# Shaping a minibinder against a thiol-disulfide oxidoreductase

The target is a thiol-disulfide oxidoreductase from unclassified Bdellovibrionales, possibly a single domain of it: MDKLTILYDGKCFMCENRVRHFLKLDKANVLTGQDYTQAEFDVSVYHLKMSDVDKYMHSIDSQGNVYQGIDTFIEIFKRIPKYKTLSRLLKLPLIKTIAQGFYHILAVYIRPRLPKRNCSKNVCQ

The starting binder has 85 residues: SPPSYRVQVDPEIFRRYRETFDRVVRLPDPARRRRGYESLRLRTEVLLAAARRQARTASPEDREYYQAAARDLERRLAEVLAALQ

The two are predicted to dock like this:
């Protein structure tokens, strides 16, 4: 199986933990993580902007193929035996469309910086 | 699943890559240098794959550029892998 590098926000604890979970399940050692906030890392080498990688999860294989959003999760899942059936289901056009919509909604609500701002303004109970 | 796109090599991207590579090699702190080499491994592998692909499909006048880029990237990849052992 070709190796896949997952781009993640190393300053976001939840994002890092999600990637760590996938790496723990990767028995074939074909997944790795790359913190895109490191000073030594330049997303523009991959023709990406920081706004792109902040919005949706991205991954890159060793052949230079770039995946984003739900396609990144499909690529991760097919490399993990536990999630292989889920990856097959997500490839079906109707299921993929629904999952893309759900992922977009979650990405909007998972923006981890919103709870801090909401707490400071109106939810400090 | 189909990719959104494939990484391509162009002279500006390759120039910035070489500058970053040279900066990492000169880092005095072994721990920081190792982290730099770990980051460069992916970049080097991806750019090498792109250069080889572009060399196969390029016009004759451009092919030599991509072949030379691939040879440089092969040398740099060998250096990166040796540094990470």
């Amino acid at each position: 199986m070709d190796k896949l590098t997952i781009l993640y926000d190393g300053k976001c604890f939840m994002c890092e933990n999600r990637v760590r979970h996938f790496l723990k399940l990767d028995k074939a050692n074909v997944l790795t993580g790359q913190d895109y906030t490191q000073a030594e890392f330049d997303v523009s080498v991959y023709h990406l902007k920081m706004s792109d990688v902040d919005k949706y999860m991205h991954s890159i294989d060793s052949q230079g193929n770039v995946y984003q959003g739900i396609d990144t999760f499909i690529e991760i899942f097919k490399r993990i035996p536990k999630y292989k059936t889920l990856s097959r289901l997500l490839k079906l056009p109707l299921i993929k469309t629904i999952a893309q919509g759900f992922y977009h909604i979650l990405a909007v609500y998972i923006r981890p910086r919103l709870p801090k701002r909401n707490c400071s303004k109106n939810v400090c109970q | 699943s189909p990719p959104s796109y494939r990484v391509q090599v162009d002279p500006e991207i390759f120039r910035r890559y070489r500058e970053t590579f040279d900066r990492v090699v000169r880092l005095p702190d072994p721990a920081r240098r190792r982290r730099g080499y770990e980051s460069l491994r992916l970049r080097t592998e991806v750019l090498l794959a792109a250069a080889r692909r572009q060399a196969r499909t390029a016009s004759p006048e451009d092919r030599e550029y991509y072949q030379a880029a691939a040879r440089d990237l092969e040398r740099r990849l060998a250096e990166v892998l040796a540094a990470l052992q």

The site combines a target strand, G64 to Q68, with a neighboring stretch from E40 to L48. The binder's short N-terminal strand pairs with target V66, while its second helix crosses target Y46 and reaches the loop at S62 and Q63. All structures and binding outcomes here are computed, and none has been tested experimentally. Each round modifies the parent, meaning the best design so far.

## Helix 2 and the neighboring strand

The first variant is R35Q, and the predicted verdict is weaker binding. Neither side chain holds onto the target, so the effect is presumably indirect. Although new contacts appear elsewhere, binder L42 stops packing against target Y46, and the backbone of binder R43 loses its hydrogen bond to that tyrosine.

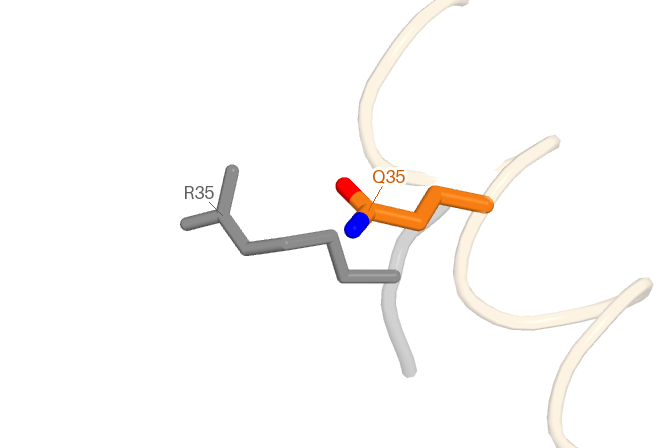
R35Q, with no target residue near enough to draw; close-ups show old side chains in gray, new ones in orange and target residues in blue. Only one of the repeated predictions is pictured each time, with dashes for its possible hydrogen bonds; a bond that most other predictions lack is treated as absent in the text.

The binder is next altered by Q8A/S39H/R53K, and its modelled grip loosens greatly. In the parent, Q8 and S39 only graze the target, while R53 hydrogen-bonds to the backbone of target Q63. The variant cannot be placed reliably, leaving no contacts to tell us which replacement is responsible.

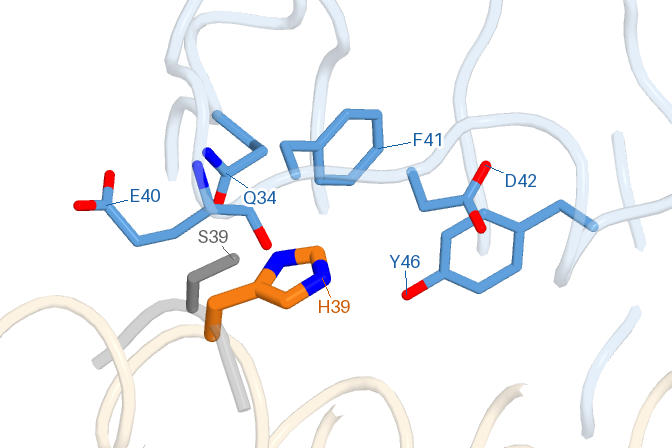
S39H beside target Q34, E40, F41 and Y46.

With R53A alone, binding is expected to decrease. Alanine has neither the reach nor the donor groups to bond with the backbone of target Q63. I infer that the arginine helps tether this end of the helix.

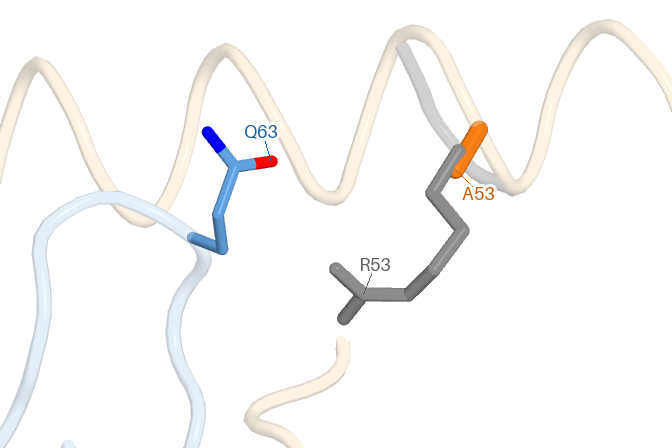
R53A near target Q63.

As for P2V/R6Y/A49W, the binder is predicted to bind far worse. Originally P2 is peripheral, R6 bonds to target N65, and A49 rests against target Q63. Tryptophan could crowd the space an alanine fills, but without a trustworthy model of the complex that remains a guess.

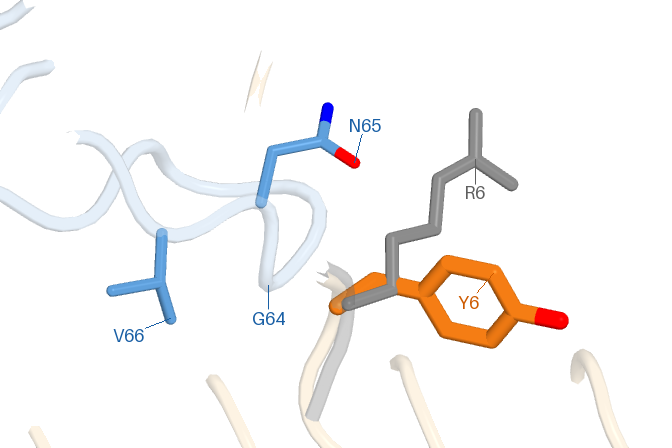
R6Y beside target G64, N65 and V66.

For E45R/A49V/R53V, computed binding drops sharply. R45 gives up the glutamate's faint contact with target S62, V49 only brushes the loop, and V53 cannot supply the hydrogen bond. Both attachments to target Q63 thus weaken together, a plausible cause of the loss.

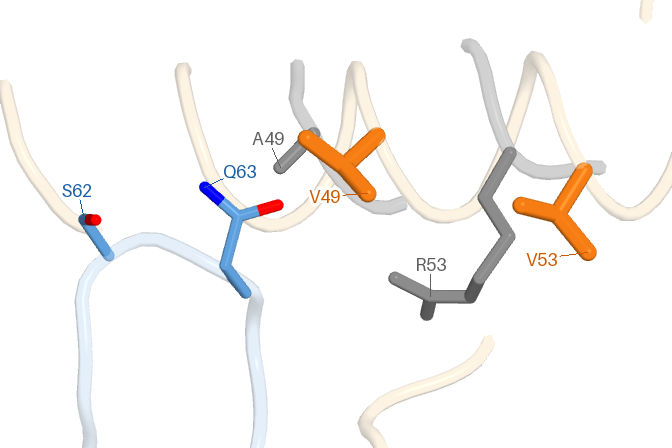
A49V and R53V facing target S62 and Q63.

Following R6D/R41L, the target should be bound far less well, by prediction. Leucine removes a positive charge near target K3, which ought to help, but aspartate is much shorter than the arginine that lay against target N65, and oppositely charged. No dependable docked structure emerges to separate these effects.

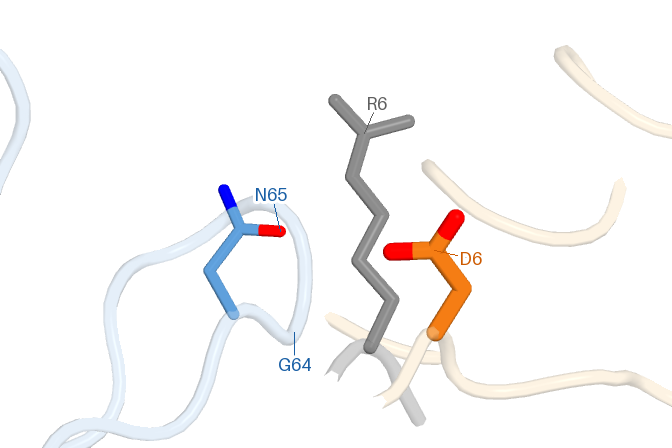
R6D beside target G64 and N65.

The next variant, D10L/S39P/A49T, is predicted to be strongly destabilizing for binding. D10 had only skimmed target H47. Proline at 39 could distort helix 2, and threonine adds a branch where A49 meets target Q63, but the variant's placement is too uncertain to check either idea.

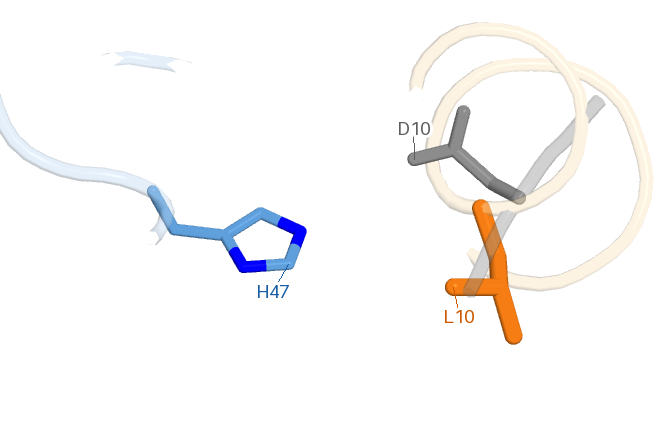
D10L near target H47, with the variant laid onto the parent's pose.

## The N-terminal segment and its surroundings

S1E/S4L loosens the modelled grip. Binder S1 hydrogen-bonds to target D71, whereas glutamate puts a negative charge beside that aspartate, although it gains a salt bridge to target K96. L4 preserves the strand pairing and adds packing against target Q68. Repulsion may outweigh these gains, and binder L42 and R43 again lose contacts with target Y46.

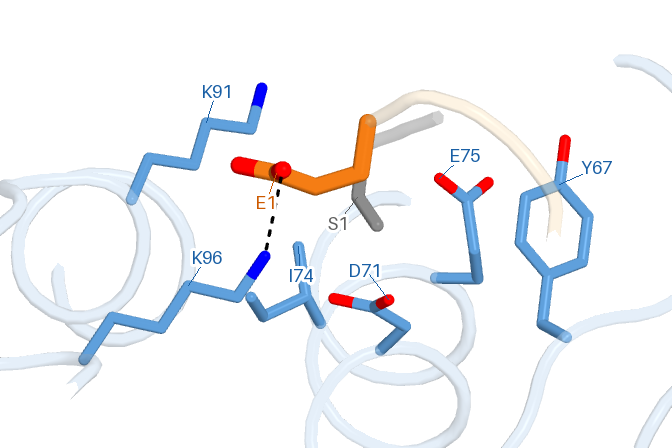
S1E among target D71, I74, E75, K91 and K96.

With P2A, binding is expected to stay level. Either residue makes only glancing contact with target Y67 and D71, so the proline ring seems dispensable. An added hydrogen bond from binder S1 to target E75 brings no clear benefit, and the parent stays.

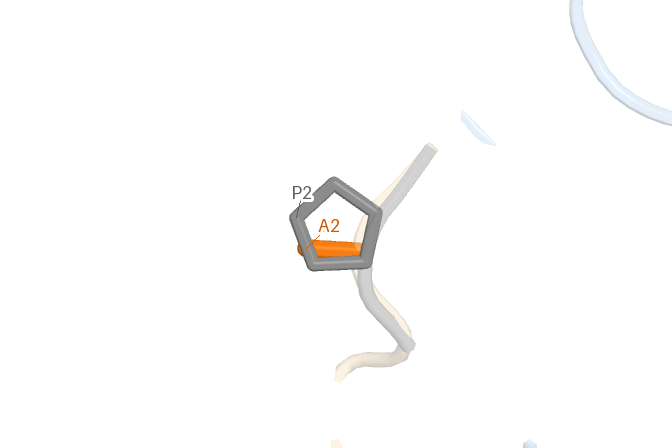
P2A, with no target residue close enough to draw.

Y5F/S39G/V46L leaves the binder with weaker predicted binding. F5 keeps the ring's packing but lacks the hydroxyl that bonded to the backbone of target Y46 and H47. G39 touches less, and L46 trades target G64 for I60 and S62. The same L42 and R43 contacts with target Y46 disappear once more.

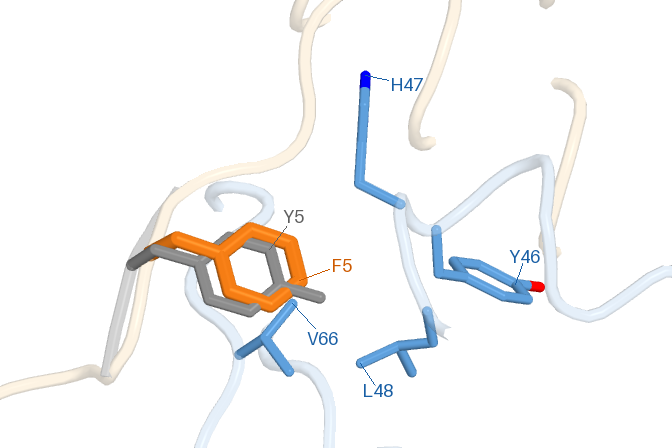
Y5F against target Y46, H47, L48 and V66.

For Y5F/R16K, computed binding stays put. The hydroxyl's bonds are lost again, and lysine fails to reproduce R16's salt bridge to target D42 or its hydrogen bond to target S44. Neither set looks essential, which points toward S39G or V46L as the previous round's problem. The starting design remains the parent.

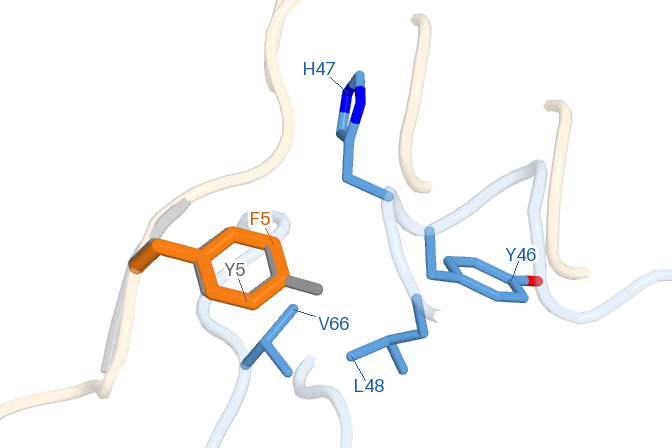
Y5F, from the Y5F/R16K variant, beside target Y46, H47, L48 and V66.

## The face around target E40, F41 and Y46

Following S39E, the target is predicted to be bound better. Serine scarcely reached the surface, but glutamate packs against target F41 and hydrogen-bonds to target Y46. Its extra length probably closes a gap while presenting an acceptor at the tip. This variant becomes the parent.

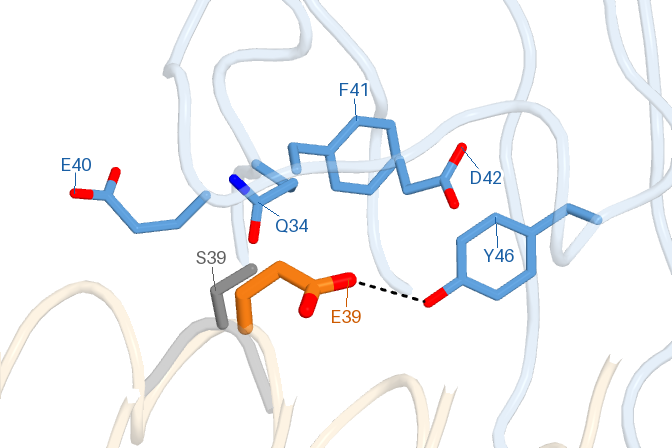
S39E beside target Q34, E40, F41 and Y46.

The verdict on E38R/T44S is a predicted gain in binding. R38 just brushes target Q34, binder position 44 has no lasting contact in either form, and binder S1 picks up packing against target I74. These small changes do not really explain the improvement. Both replacements are carried forward.

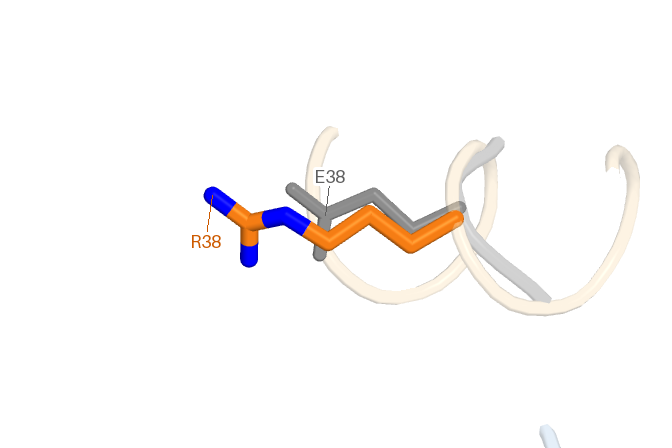
E38R, with no target residue within drawing range.

Y5H/R43S/E45T tightens the modelled grip. H5 keeps the strand pairing and a hydrogen bond to the backbone of target Y46, and it nestles against H47, L48 and V66. S43 gives up the arginine's contacts with target E40 and V45, but its backbone bonds to Y46, while T45 packs against target S62.

Elsewhere, binder S4 gains contacts with target V66 and Q68, R41 no longer sits near target K3, and E39 loses its bond to target Y46. Smaller side chains may let the binder seat more closely, though no single replacement can take the credit. All three enter the parent.

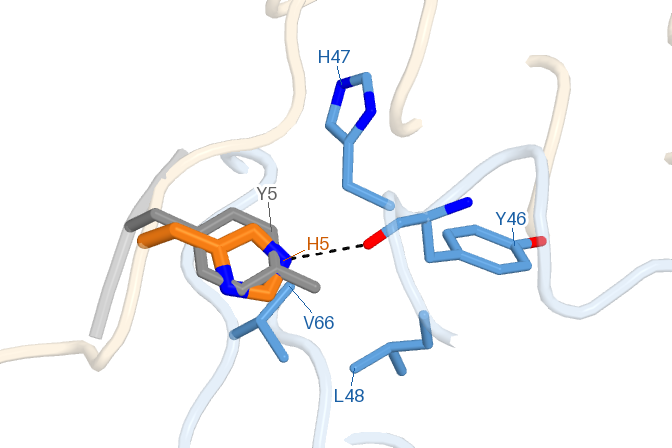
Y5H beside target Y46, H47, L48 and V66.

With G36R, binding is expected to remain about level. Arginine forms a salt bridge to target E40, which glycine hardly touched. However, binder V24 and L27 lose their packing against E40, and E39 loses a hydrogen bond to target Q34. The exchanges may cancel, and the replacement is not kept.

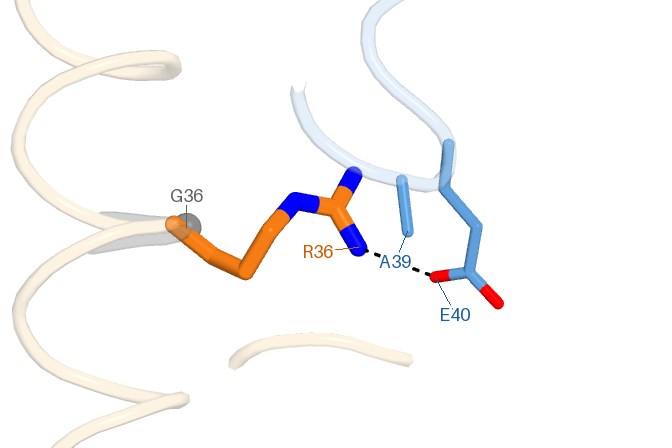
G36R near target A39 and E40.

As for L42K, the binder ends up binding worse in the prediction. Leucine covers target T5 and Y46, whereas lysine turns toward target T32 and hydrogen-bonds to G33 and Q34. Binder T45 and L47 also lose packing. New polar bonds apparently cannot make up for the hydrophobic contact, so L42 stays.

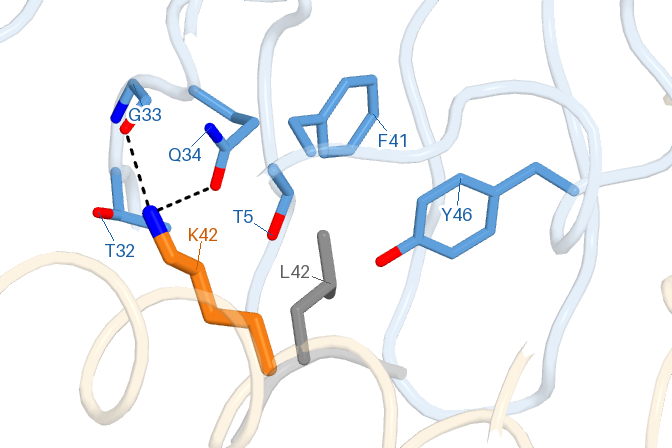
L42K among target T5, T32, G33, Q34 and Y46.

For Q8E/E39S, computed binding holds steady, and the parent is unchanged. Binder position 8 bonds to target H47 through its backbone, which either residue can do. S39 loses the glutamate's bonds to target Q34 and F41, but still packs against F41, bonds to the E40 backbone and avoids repulsion from E40. Glutamate's earlier advantage may therefore depend on its surroundings.

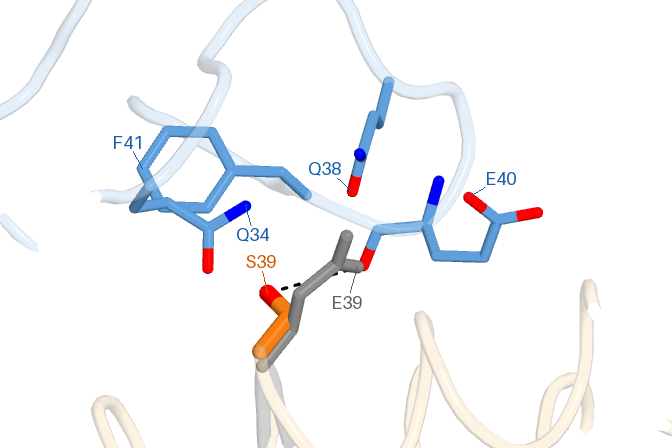
E39S beside target Q34, Q38, E40 and F41.

## The strand edge at target N65

Following R6F, the target is predicted to be bound about as well as by the parent, which stays. Phenylalanine loses the hydrogen bond to target N65 but still lies against it. Packing seems sufficient here, which suggests that the aromatic ring of R6Y need not have caused that earlier variant's loss.

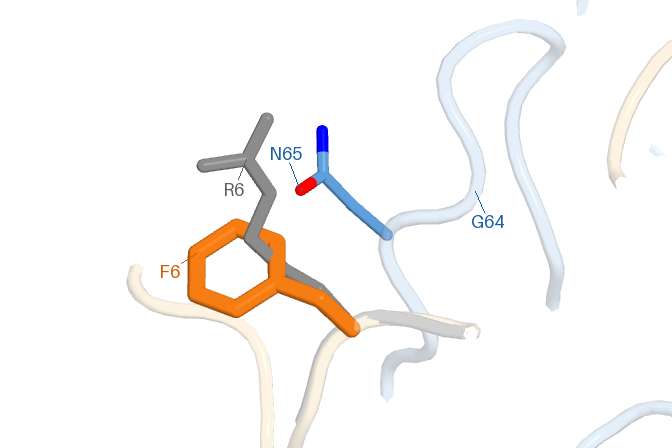
R6F beside target G64 and N65.

## The complex as a whole

The best design carries Y5H/E38R/S39E/R43S/T44S/E45T. It is predicted to bind far better than the start, and its interface is modelled with confidence.

Its sequence is: SPPSHRVQVDPEIFRRYRETFDRVVRLPDPARRRRGYRELRLSSTVLLAAARRQARTASPEDREYYQAAARDLERRLAEVLAALQ

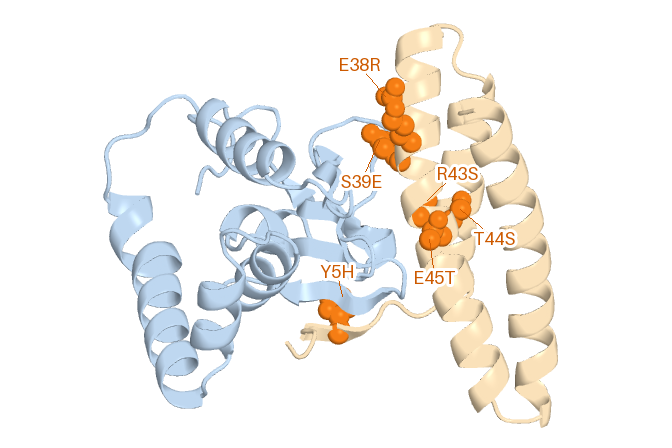
The final complex, with the target in pale blue, the binder in pale orange and side chains that differ from the start as orange spheres.

## What this target wants

The predictions favor backbone pairing of binder residues 4, 5 and 7 with target V66 and G64, together with a ring at position 5 against target H47, L48 and V66. Histidine appears in the best combination, though tyrosine and phenylalanine also fit. Position 6 accepts arginine or phenylalanine against target N65, and a small, uncharged hydrogen-bonding residue at position 1 suits target D71.

On helix 2, they favor hydrophobic L42 and V46 over target Y46 and a side chain at 39 that packs against target F41, with glutamate helping when first introduced. Small polar residues at 43 and 45 do well in combination, while A49 and R53 hold target Q63.

The clearest things to avoid are lysine at 42 and shortening R53 to alanine. Larger residues at 49 and acidic ones at 1 or 6 are also suspect, though they appear only alongside other replacements. Added salt bridges bring no predicted gain in the variants that also lose existing packing.